# Fitting a helical minibinder to a DUF1127 protein

An arginine stands among the hydrophobic side chains of one target helix, offering a partner both a positive charge and a long hydrocarbon stem. The target is a DUF1127 domain-containing protein from Rhodobacteraceae bacterium HTCC2150. An 82-residue minibinder meets it with helix 2, helix 3 and the loop between them.

Target sequence: MTYVNLTQTQNGFLANLMDTLSSTFAKIGQDLIKKRMYRITVKELSALSGSELADLGIHRAQIRSIAYEGAYGAE

Starting binder: DDDSIRAVIELIERLVEEVVARARSKRRRRIIRRLGRAYVDELIEIASLLARTGLPPEEVRRLVESMSESFVSFLESIVVDD

Folding the sequences together gives this model.
Amino acid sequence: MTYVNLTQTQNGFLANLMDTLSSTFAKIGQDLIKKRMYRITVKELSALSGSELADLGIHRAQIRSIAYEGAYGAE
Amino acid sequence: DDDSIRAVIELIERLVEEVVARARSKRRRRIIRRLGRAYVDELIEIASLLARTGLPPEEVRRLVESMSESFVSFLESIVVDD
């Protein structure tokens, strides 16, 4: 009787489906977090004075580029 | 599970202070701490939002950990140029 094998197949399929759904929602959440981190980095660096930016080794023109790399990395 | 997410947030706060302590000037430490606080506040807000959307708590925790690691690494890169 293969009933037990069918049950295990159904459990494996359900587990794979749950993993796929969780991975998809995690990807959406990751994109949201990256966007929010980008925006907050731009906001906080833009609020710094020129001398404060220089202390960090950052030119004002680099703020968006640096924020993008920090949030998205090697994308 | 709010307790596991809170534990991750507390860990990130400690990691931010470790990076801040490596900065050599009082002014750099203040700036880096301000950035760290803004990021921690944003992470808390995002974790709450994701939890309300029904994302499993384990997935929320993993996202927070992953992004926190990236942010701490970014702060470290700023300090290393010191």
């Amino acid at each position: 009787m293969t009933y037990v094998n069918l049950t295990q197949t159904q459990n494996g399929f359900l587990a794979n489906l749950m993993d796929t759904l969780s991975s998809t929602f995690a990807k959406i959440g990751q994109d949201l977090i990256k966007k929010r981190m980008y925006r907050i980095t731009v906001k906080e660096l833009s609020a710094l004075s020129g001398s404060e930016l220089a202390d960090l080794g950052i030119h004002r023109a680099q703020i968006r580029s640096i924020a993008y790399e920090g949030a998205y990395g090697a994308e | 599970d709010d307790d596991s997410i809170r534990a991750v947030i507390e860990l990130i706060e400690r990691l931010v202070e470790e990076v801040v302590a490596r900065a050599r000037s009082k002014r750099r430490r203040r700036i880096i701490r301000r950035l760290g606080r803004a990021y921690v506040d944003e992470l808390i807000e995002i974790a709450s939002l994701l939890a309300r959307t029904g994302l499993p708590p384990e997935e929320v925790r993993r996202l927070v950990e992953s992004m926190s690691e990236s942010f701490v690494s970014f702060l470290e890169s700023i300090v290393v140029d010191d």

All structures and shifts in binding here come from calculation, not experiment. Each variant is made from, and compared with, the best binder so far, called the template.

## Isoleucines along the interface

Ile31→Phe with Glu59→Ser is predicted to weaken binding. In the template, Ile31 of helix 2 rests against target Leu48, Glu52 and Leu56, while Glu59 of helix 3 hydrogen-bonds to target Ser22. The variant has no reliable bound structure. A bulky ring may fit poorly and a short serine may not reach its partner, but the two effects cannot be separated here.

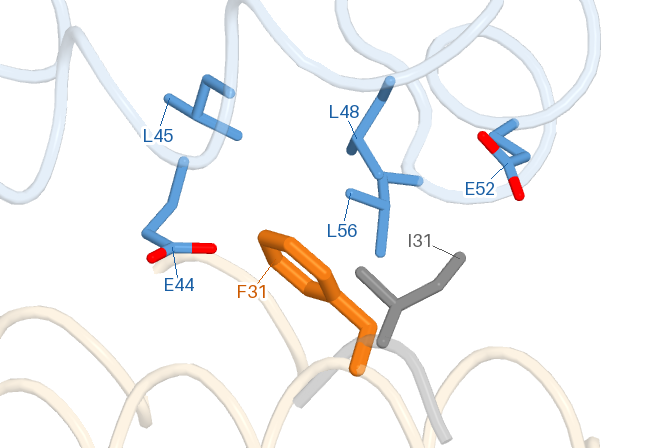
Binder Ile31→Phe, with the old side chain in gray, the new one in orange, and target residues including Leu48, Glu52 and Leu56 in blue. Only one of the repeated predictions is pictured each time, with dashes for its possible hydrogen bonds; the description keeps to bonds found in a majority of the models.

Ile78→Asp is strongly disfavored by the calculation. Binder Ile78, on helix 3, also touches target Leu56, and with aspartate there the binder cannot be placed with confidence. The likely cost is putting a carboxylate, which prefers water, against a nonpolar side chain.

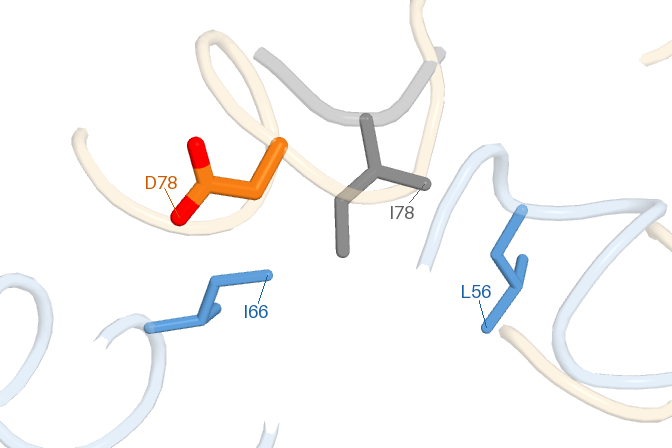
Binder Ile78→Asp, laid onto the template's pose, beside target Leu56 and Ile66.

Ile46→Glu together with Ile78→Asp comes out far behind in the prediction. Binder Ile46, on helix 2, lies against target Ile33 and Arg36. Glutamate could in principle pair with that arginine, but no dependable complex emerges. Since Ile78→Asp is very costly alone, this variant says little about position 46.

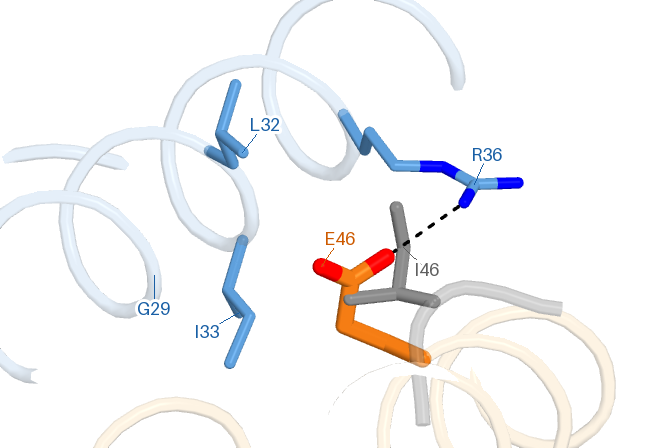
Binder Ile46→Glu among target Gly29, Leu32, Ile33 and Arg36.

## Charged residues of helix 2

Arg27→His is predicted to diminish binding. Binder Arg27 forms a salt bridge with target Asp55, hydrogen-bonds to target Ser51 and leans on target Glu52. Histidine, shorter and mostly neutral, touches the two acidic residues but makes neither polar interaction.

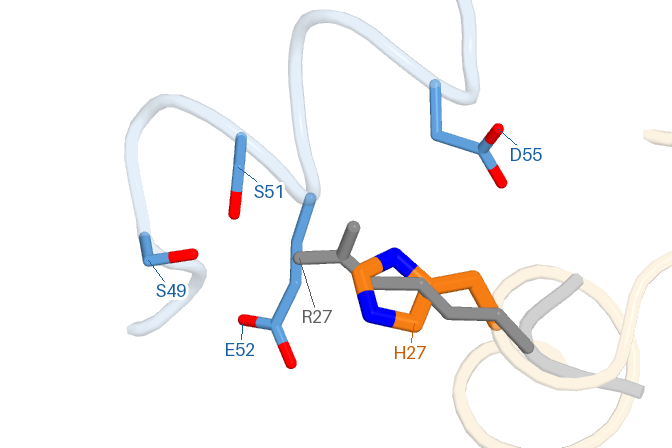
Binder Arg27→His near target Ser51, Glu52 and Asp55.

Arg27→Glu leaves predicted binding about the same, and the template keeps its arginine. The salt bridge and hydrogen bond disappear again, and the new carboxylate sits near the like charges of target Glu52 and Asp55. Elsewhere, binder Met67 gains contact with target Met37, which might compensate. Losing arginine's polar interactions is therefore not always costly, and the contacts do not clearly explain why histidine fares worse.

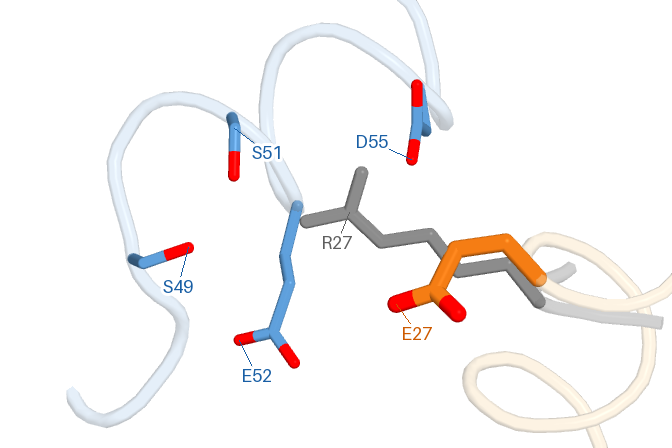
Binder Arg27→Glu near target Ser51, Glu52 and Asp55.

With Glu42→Arg, binding is predicted to weaken sharply. Binder Glu42 lies along target Arg36 and forms a salt bridge with it, whereas the variant finds no convincing bound arrangement. Replacing an attractive pair with two positive charges in the middle of the interface is a plausible cause.

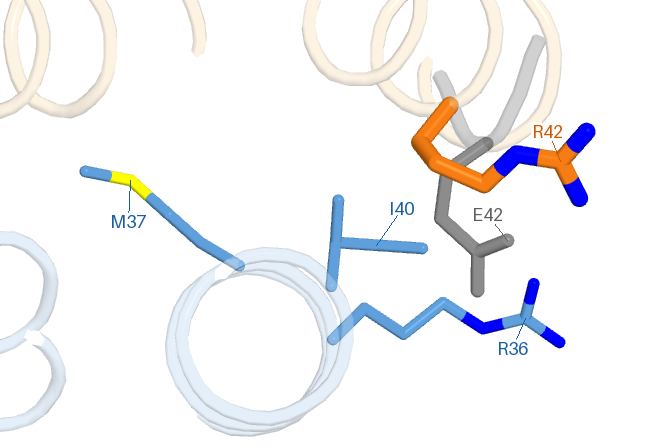
Binder Glu42→Arg beside target Arg36, Met37 and Ile40.

## Along the target helix from Phe25 to Glu44

The pair Arg34→Asn and Leu55→Glu is heavily disfavored by the calculation. Binder Arg34, on helix 2, makes a salt bridge with target Glu44, and binder Leu55, in the loop, covers target Phe25. One mutation removes a complementary charge and the other brings a charge toward an aromatic ring. Either could be responsible, and the variant's placement is too uncertain to show new contacts.

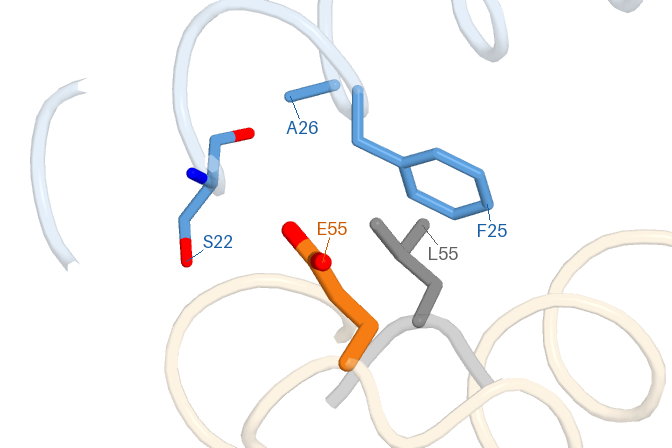
Binder Leu55→Glu near target Ser22, Phe25 and Ala26.

Combining Ala38→Pro with Tyr39→Leu is predicted to diminish binding greatly. On helix 2, binder Ala38 fits against target Ile40 and Glu44. Binder Tyr39 touches target Met37, Ile40 and Thr41, and hydrogen-bonds to that threonine. No trustworthy complex results, perhaps because proline disturbs the helix, because leucine lacks tyrosine's reach and hydroxyl, or both.

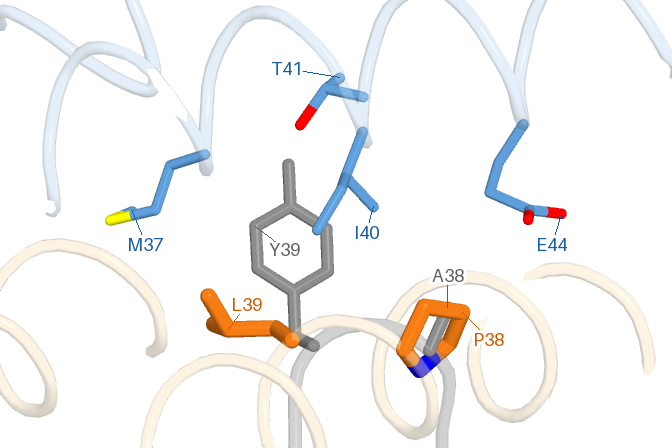
Binder Ala38→Pro and Tyr39→Leu opposite target Met37, Ile40, Thr41 and Glu44.

Glu42→Ser plus Leu63→Glu comes out far behind in the prediction. Serine cannot keep the salt bridge to target Arg36. Meanwhile, glutamate replaces a helix 3 leucine that nestles against target Ala26, Gly29 and Gln30, a surface with no positive charge to receive it. Both changes look unfavorable, but the bound structure is unresolved and neither is isolated.

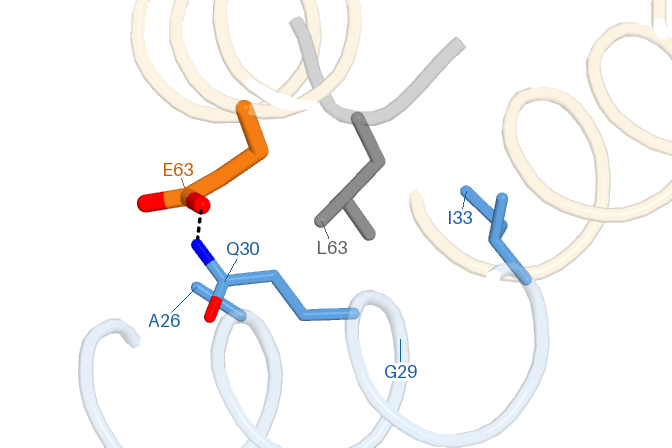
Binder Leu63→Glu facing target Ala26, Gly29, Gln30 and Ile33.

For Ile46→Val with Leu50→Asp, the prediction is much weaker binding. Valine shortens the side chain that meets target Ile33 and Arg36. Binder Leu50, a turn further along helix 2, covers target Gly29, where the lack of a side chain lets a partner approach the backbone. Aspartate could be poorly solvated there, although the variant yields no reliable complex to confirm either explanation.

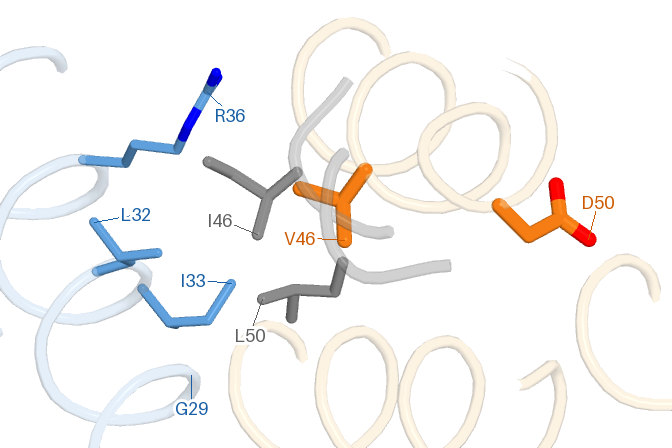
Binder Ile46→Val and Leu50→Asp alongside target Gly29, Leu32, Ile33 and Arg36.

Leu11→Arg with Leu55→Phe is predicted to strengthen binding, and both mutations enter the template. In the binder's loop, phenylalanine keeps leucine's contact with target Phe25 and also reaches target Gly29. Binder position 11, on helix 1, has no steady target contact before or after. Broader nonpolar coverage by the ring is an appealing explanation, but an indirect contribution from binder Arg11 cannot be excluded.

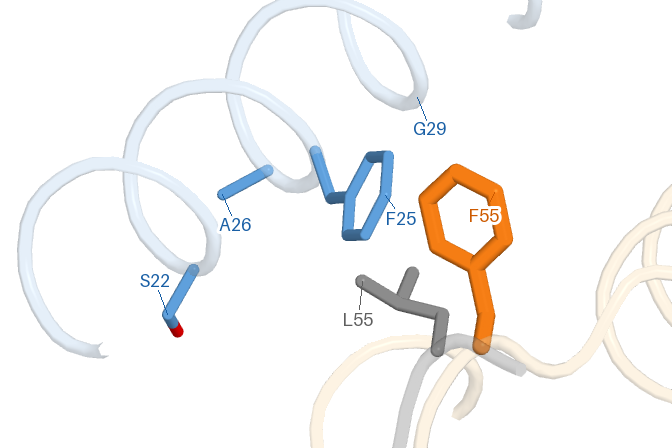
Binder Leu55→Phe near target Ser22, Phe25, Ala26 and Gly29.

## The center and edges of the binding face

Leu49→Trp combined with Ser70→Phe is disfavored by the calculation. Binder Leu49, on helix 2, only grazes target Leu32 and Arg36, and tryptophan makes no lasting contact. On helix 3, binder Ser70 brushes target Gly70, whereas phenylalanine settles against target Ile33 and Met37. However, binder Ile46 loses target Ile33, and binder Arg34 loses its salt bridge to target Glu44. The added bulk may shift the helices enough to spoil existing contacts.

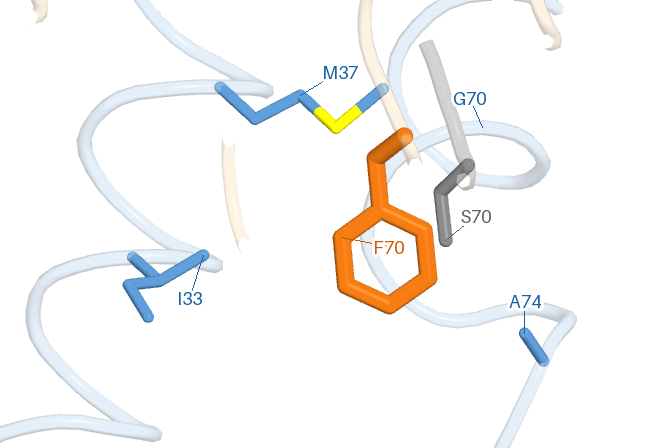
Binder Ser70→Phe among target Ile33, Met37, Gly70 and Ala74.

The variant carrying Arg27→Lys and Arg34→Trp comes out behind in the prediction. Lysine preserves the salt bridge to target Asp55 but lets go of target Ser51 and Glu52. Tryptophan exchanges the salt bridge to target Glu44 for contact with target Leu48. Nearby, binder Arg28 gains contact with target Leu56, while binder Arg30 loses a salt bridge to target Glu52. Reduced charge pairing across this acidic patch may outweigh the new packing, though neither mutation can be singled out.

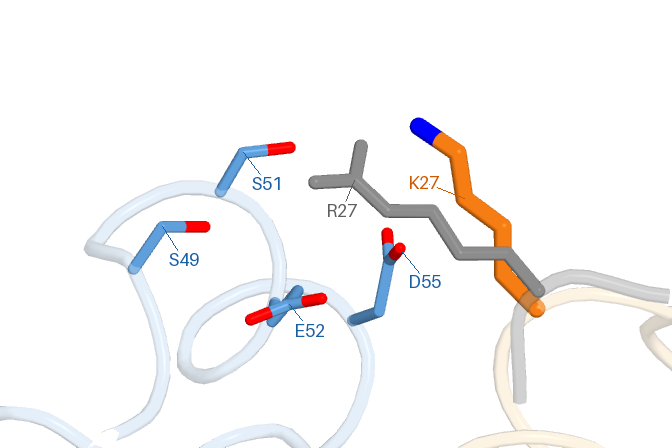
Binder Arg27→Lys near target Ser51, Glu52 and Asp55.

Together, Phe55→Ser and Leu63→Val are predicted to weaken binding severely. The template's Phe55 covers target Phe25 and Gly29, and its Leu63 now meets target Gly29, Gln30 and Ile33. The variant cannot be positioned reliably. Both replacements are smaller, so they probably leave this stretch of target helix poorly covered.

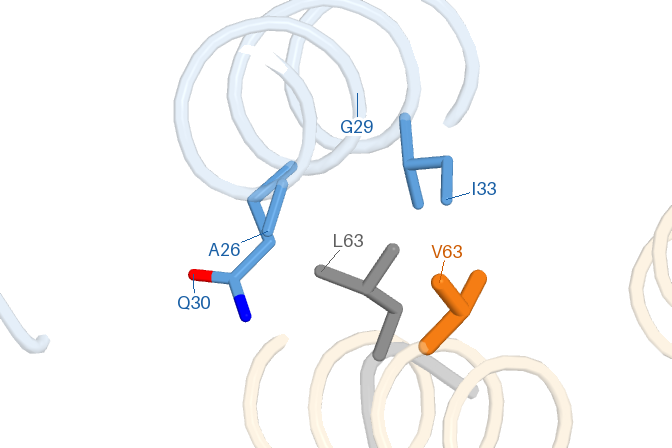
Binder Leu63→Val facing target Ala26, Gly29, Gln30 and Ile33.

## The target's C-terminal tail and its leucine patch

Ser73→Arg is favored by the calculation and joins the template. Binder Ser73, on helix 3, has no consistent target contact, and arginine only skims target Ala74. The salt bridge from binder Arg30 to target Glu52 is lost, so the contacts do not explain the gain. Longer-range attraction to the target's acidic C-terminus is one possibility.

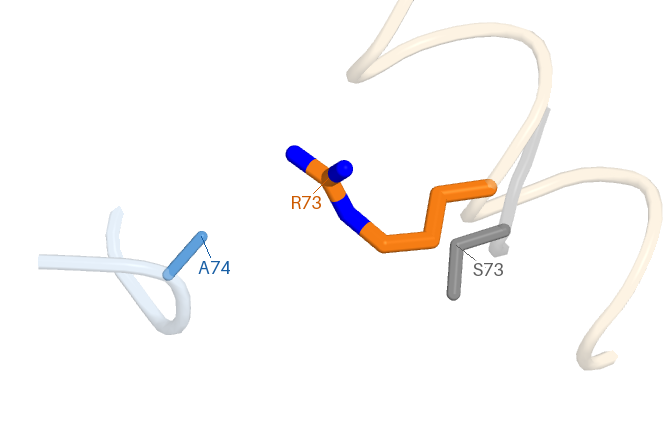
Binder Ser73→Arg beside target Ala74.

Ile31→Phe, this time alone, is predicted to diminish binding greatly. The ring keeps isoleucine's contacts with target Leu48 and Leu56, loses target Glu52 and adds target Glu44 and Leu45. Binder Arg27, Arg28 and Met67 gain contacts with target Glu52, Leu56 and Lys34, respectively. In exchange, binder Leu35, Glu42 and Ser70 lose their packing against target Leu45, Arg36 and Met37. The larger side chain seems to unsettle the fit well beyond its own site, showing that a residue can touch more of the target without helping.

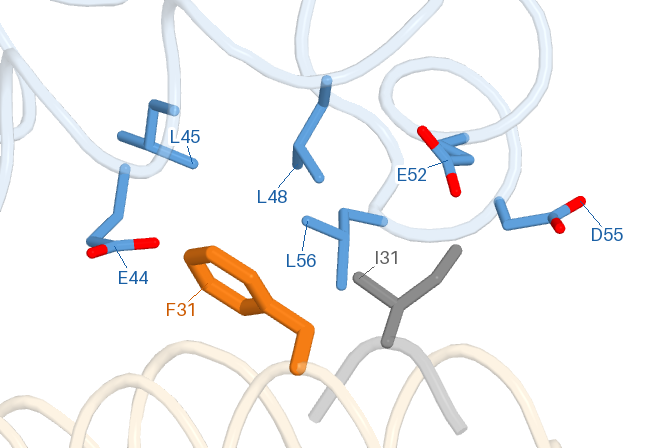
Binder Ile31→Phe among target Glu44, Leu45, Leu48, Glu52 and Leu56.

Asp41→Arg with Ser70→Arg is predicted to boost binding, and both are kept. Binder position 41, on helix 2, makes no steady target contact with either side chain. Binder Arg70 retains serine's contact with target Met37, hydrogen-bonds to the backbone of target Gly70, Ala71 and Gly73, and forms a salt bridge with target Glu75. Arginine suits the exposed carbonyls at the end of a helix, which may offset its closeness to the positive target Lys34.

Elsewhere, binder Pro56 and Arg73 come to touch target Phe25 and Glu75, respectively, and binder Ser66 hydrogen-bonds to target Gln30. Contacts of binder Leu35 with target Leu45 and binder Glu42 with target Ile40 drop away. The new network around binder Arg70 is the most visible explanation, but neither mutation is tested alone.

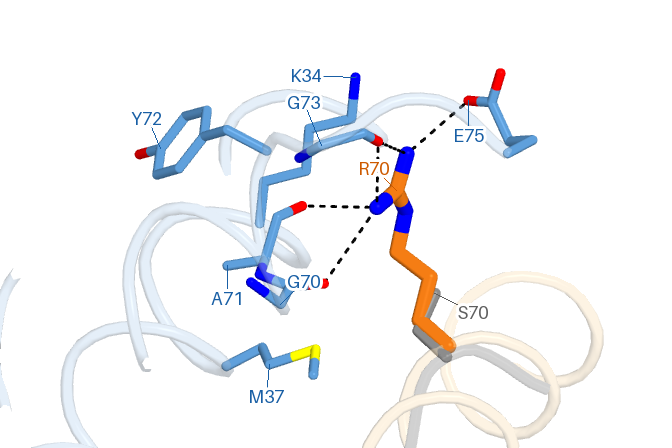
Binder Ser70→Arg with target Lys34, Met37, Gly70, Ala71, Gly73 and Glu75.

## The whole interface

The best design overall carries Leu11→Arg, Asp41→Arg, Leu55→Phe, Ser70→Arg and Ser73→Arg. It comes out far ahead of the starting binder in the prediction, and its interface is modelled with confidence.

Final binder: DDDSIRAVIERIERLVEEVVARARSKRRRRIIRRLGRAYVRELIEIASLLARTGFPPEEVRRLVESMSERFVRFLESIVVDD

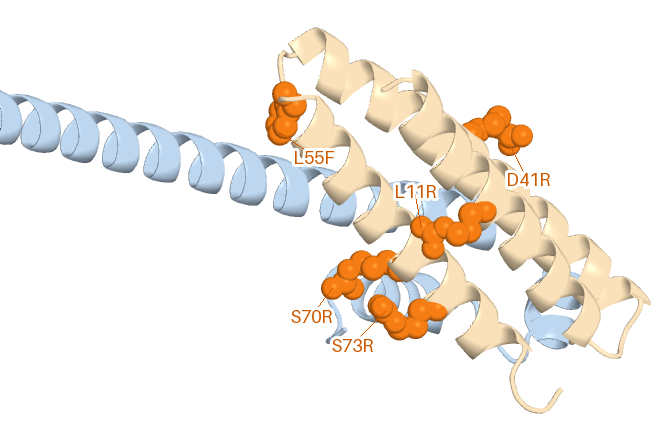
The final complex, with the target in pale blue, the binder in pale orange, and side chains that differ from the start as orange spheres.

The predictions favor a nonpolar binding face with closely matched side-chain sizes. Binder Ile31 and Ile78 meet the patch around target Leu56, while binder Ile46, Leu63 and an aromatic Phe55 cover the target helix from Phe25 to Arg36. Binder Ala38 and Tyr39 continue along that helix. Binder Met67, Phe71 and Phe74 gather around target Met37, although no variant tests them.

The favored charges are an acid at binder position 42, opposite target Arg36, and arginines at binder positions 70 and 73, near the target's tail. Charge at binder position 27 is less decisive, since glutamate does about as well as arginine.

The calculations argue most directly against phenylalanine at binder position 31, arginine at 42 and aspartate at 78. With less certainty, because the mutations come in pairs, they also discourage acids or smaller side chains on the nonpolar face, proline within helix 2, and bulky aromatics at binder positions 34, 49 and 70.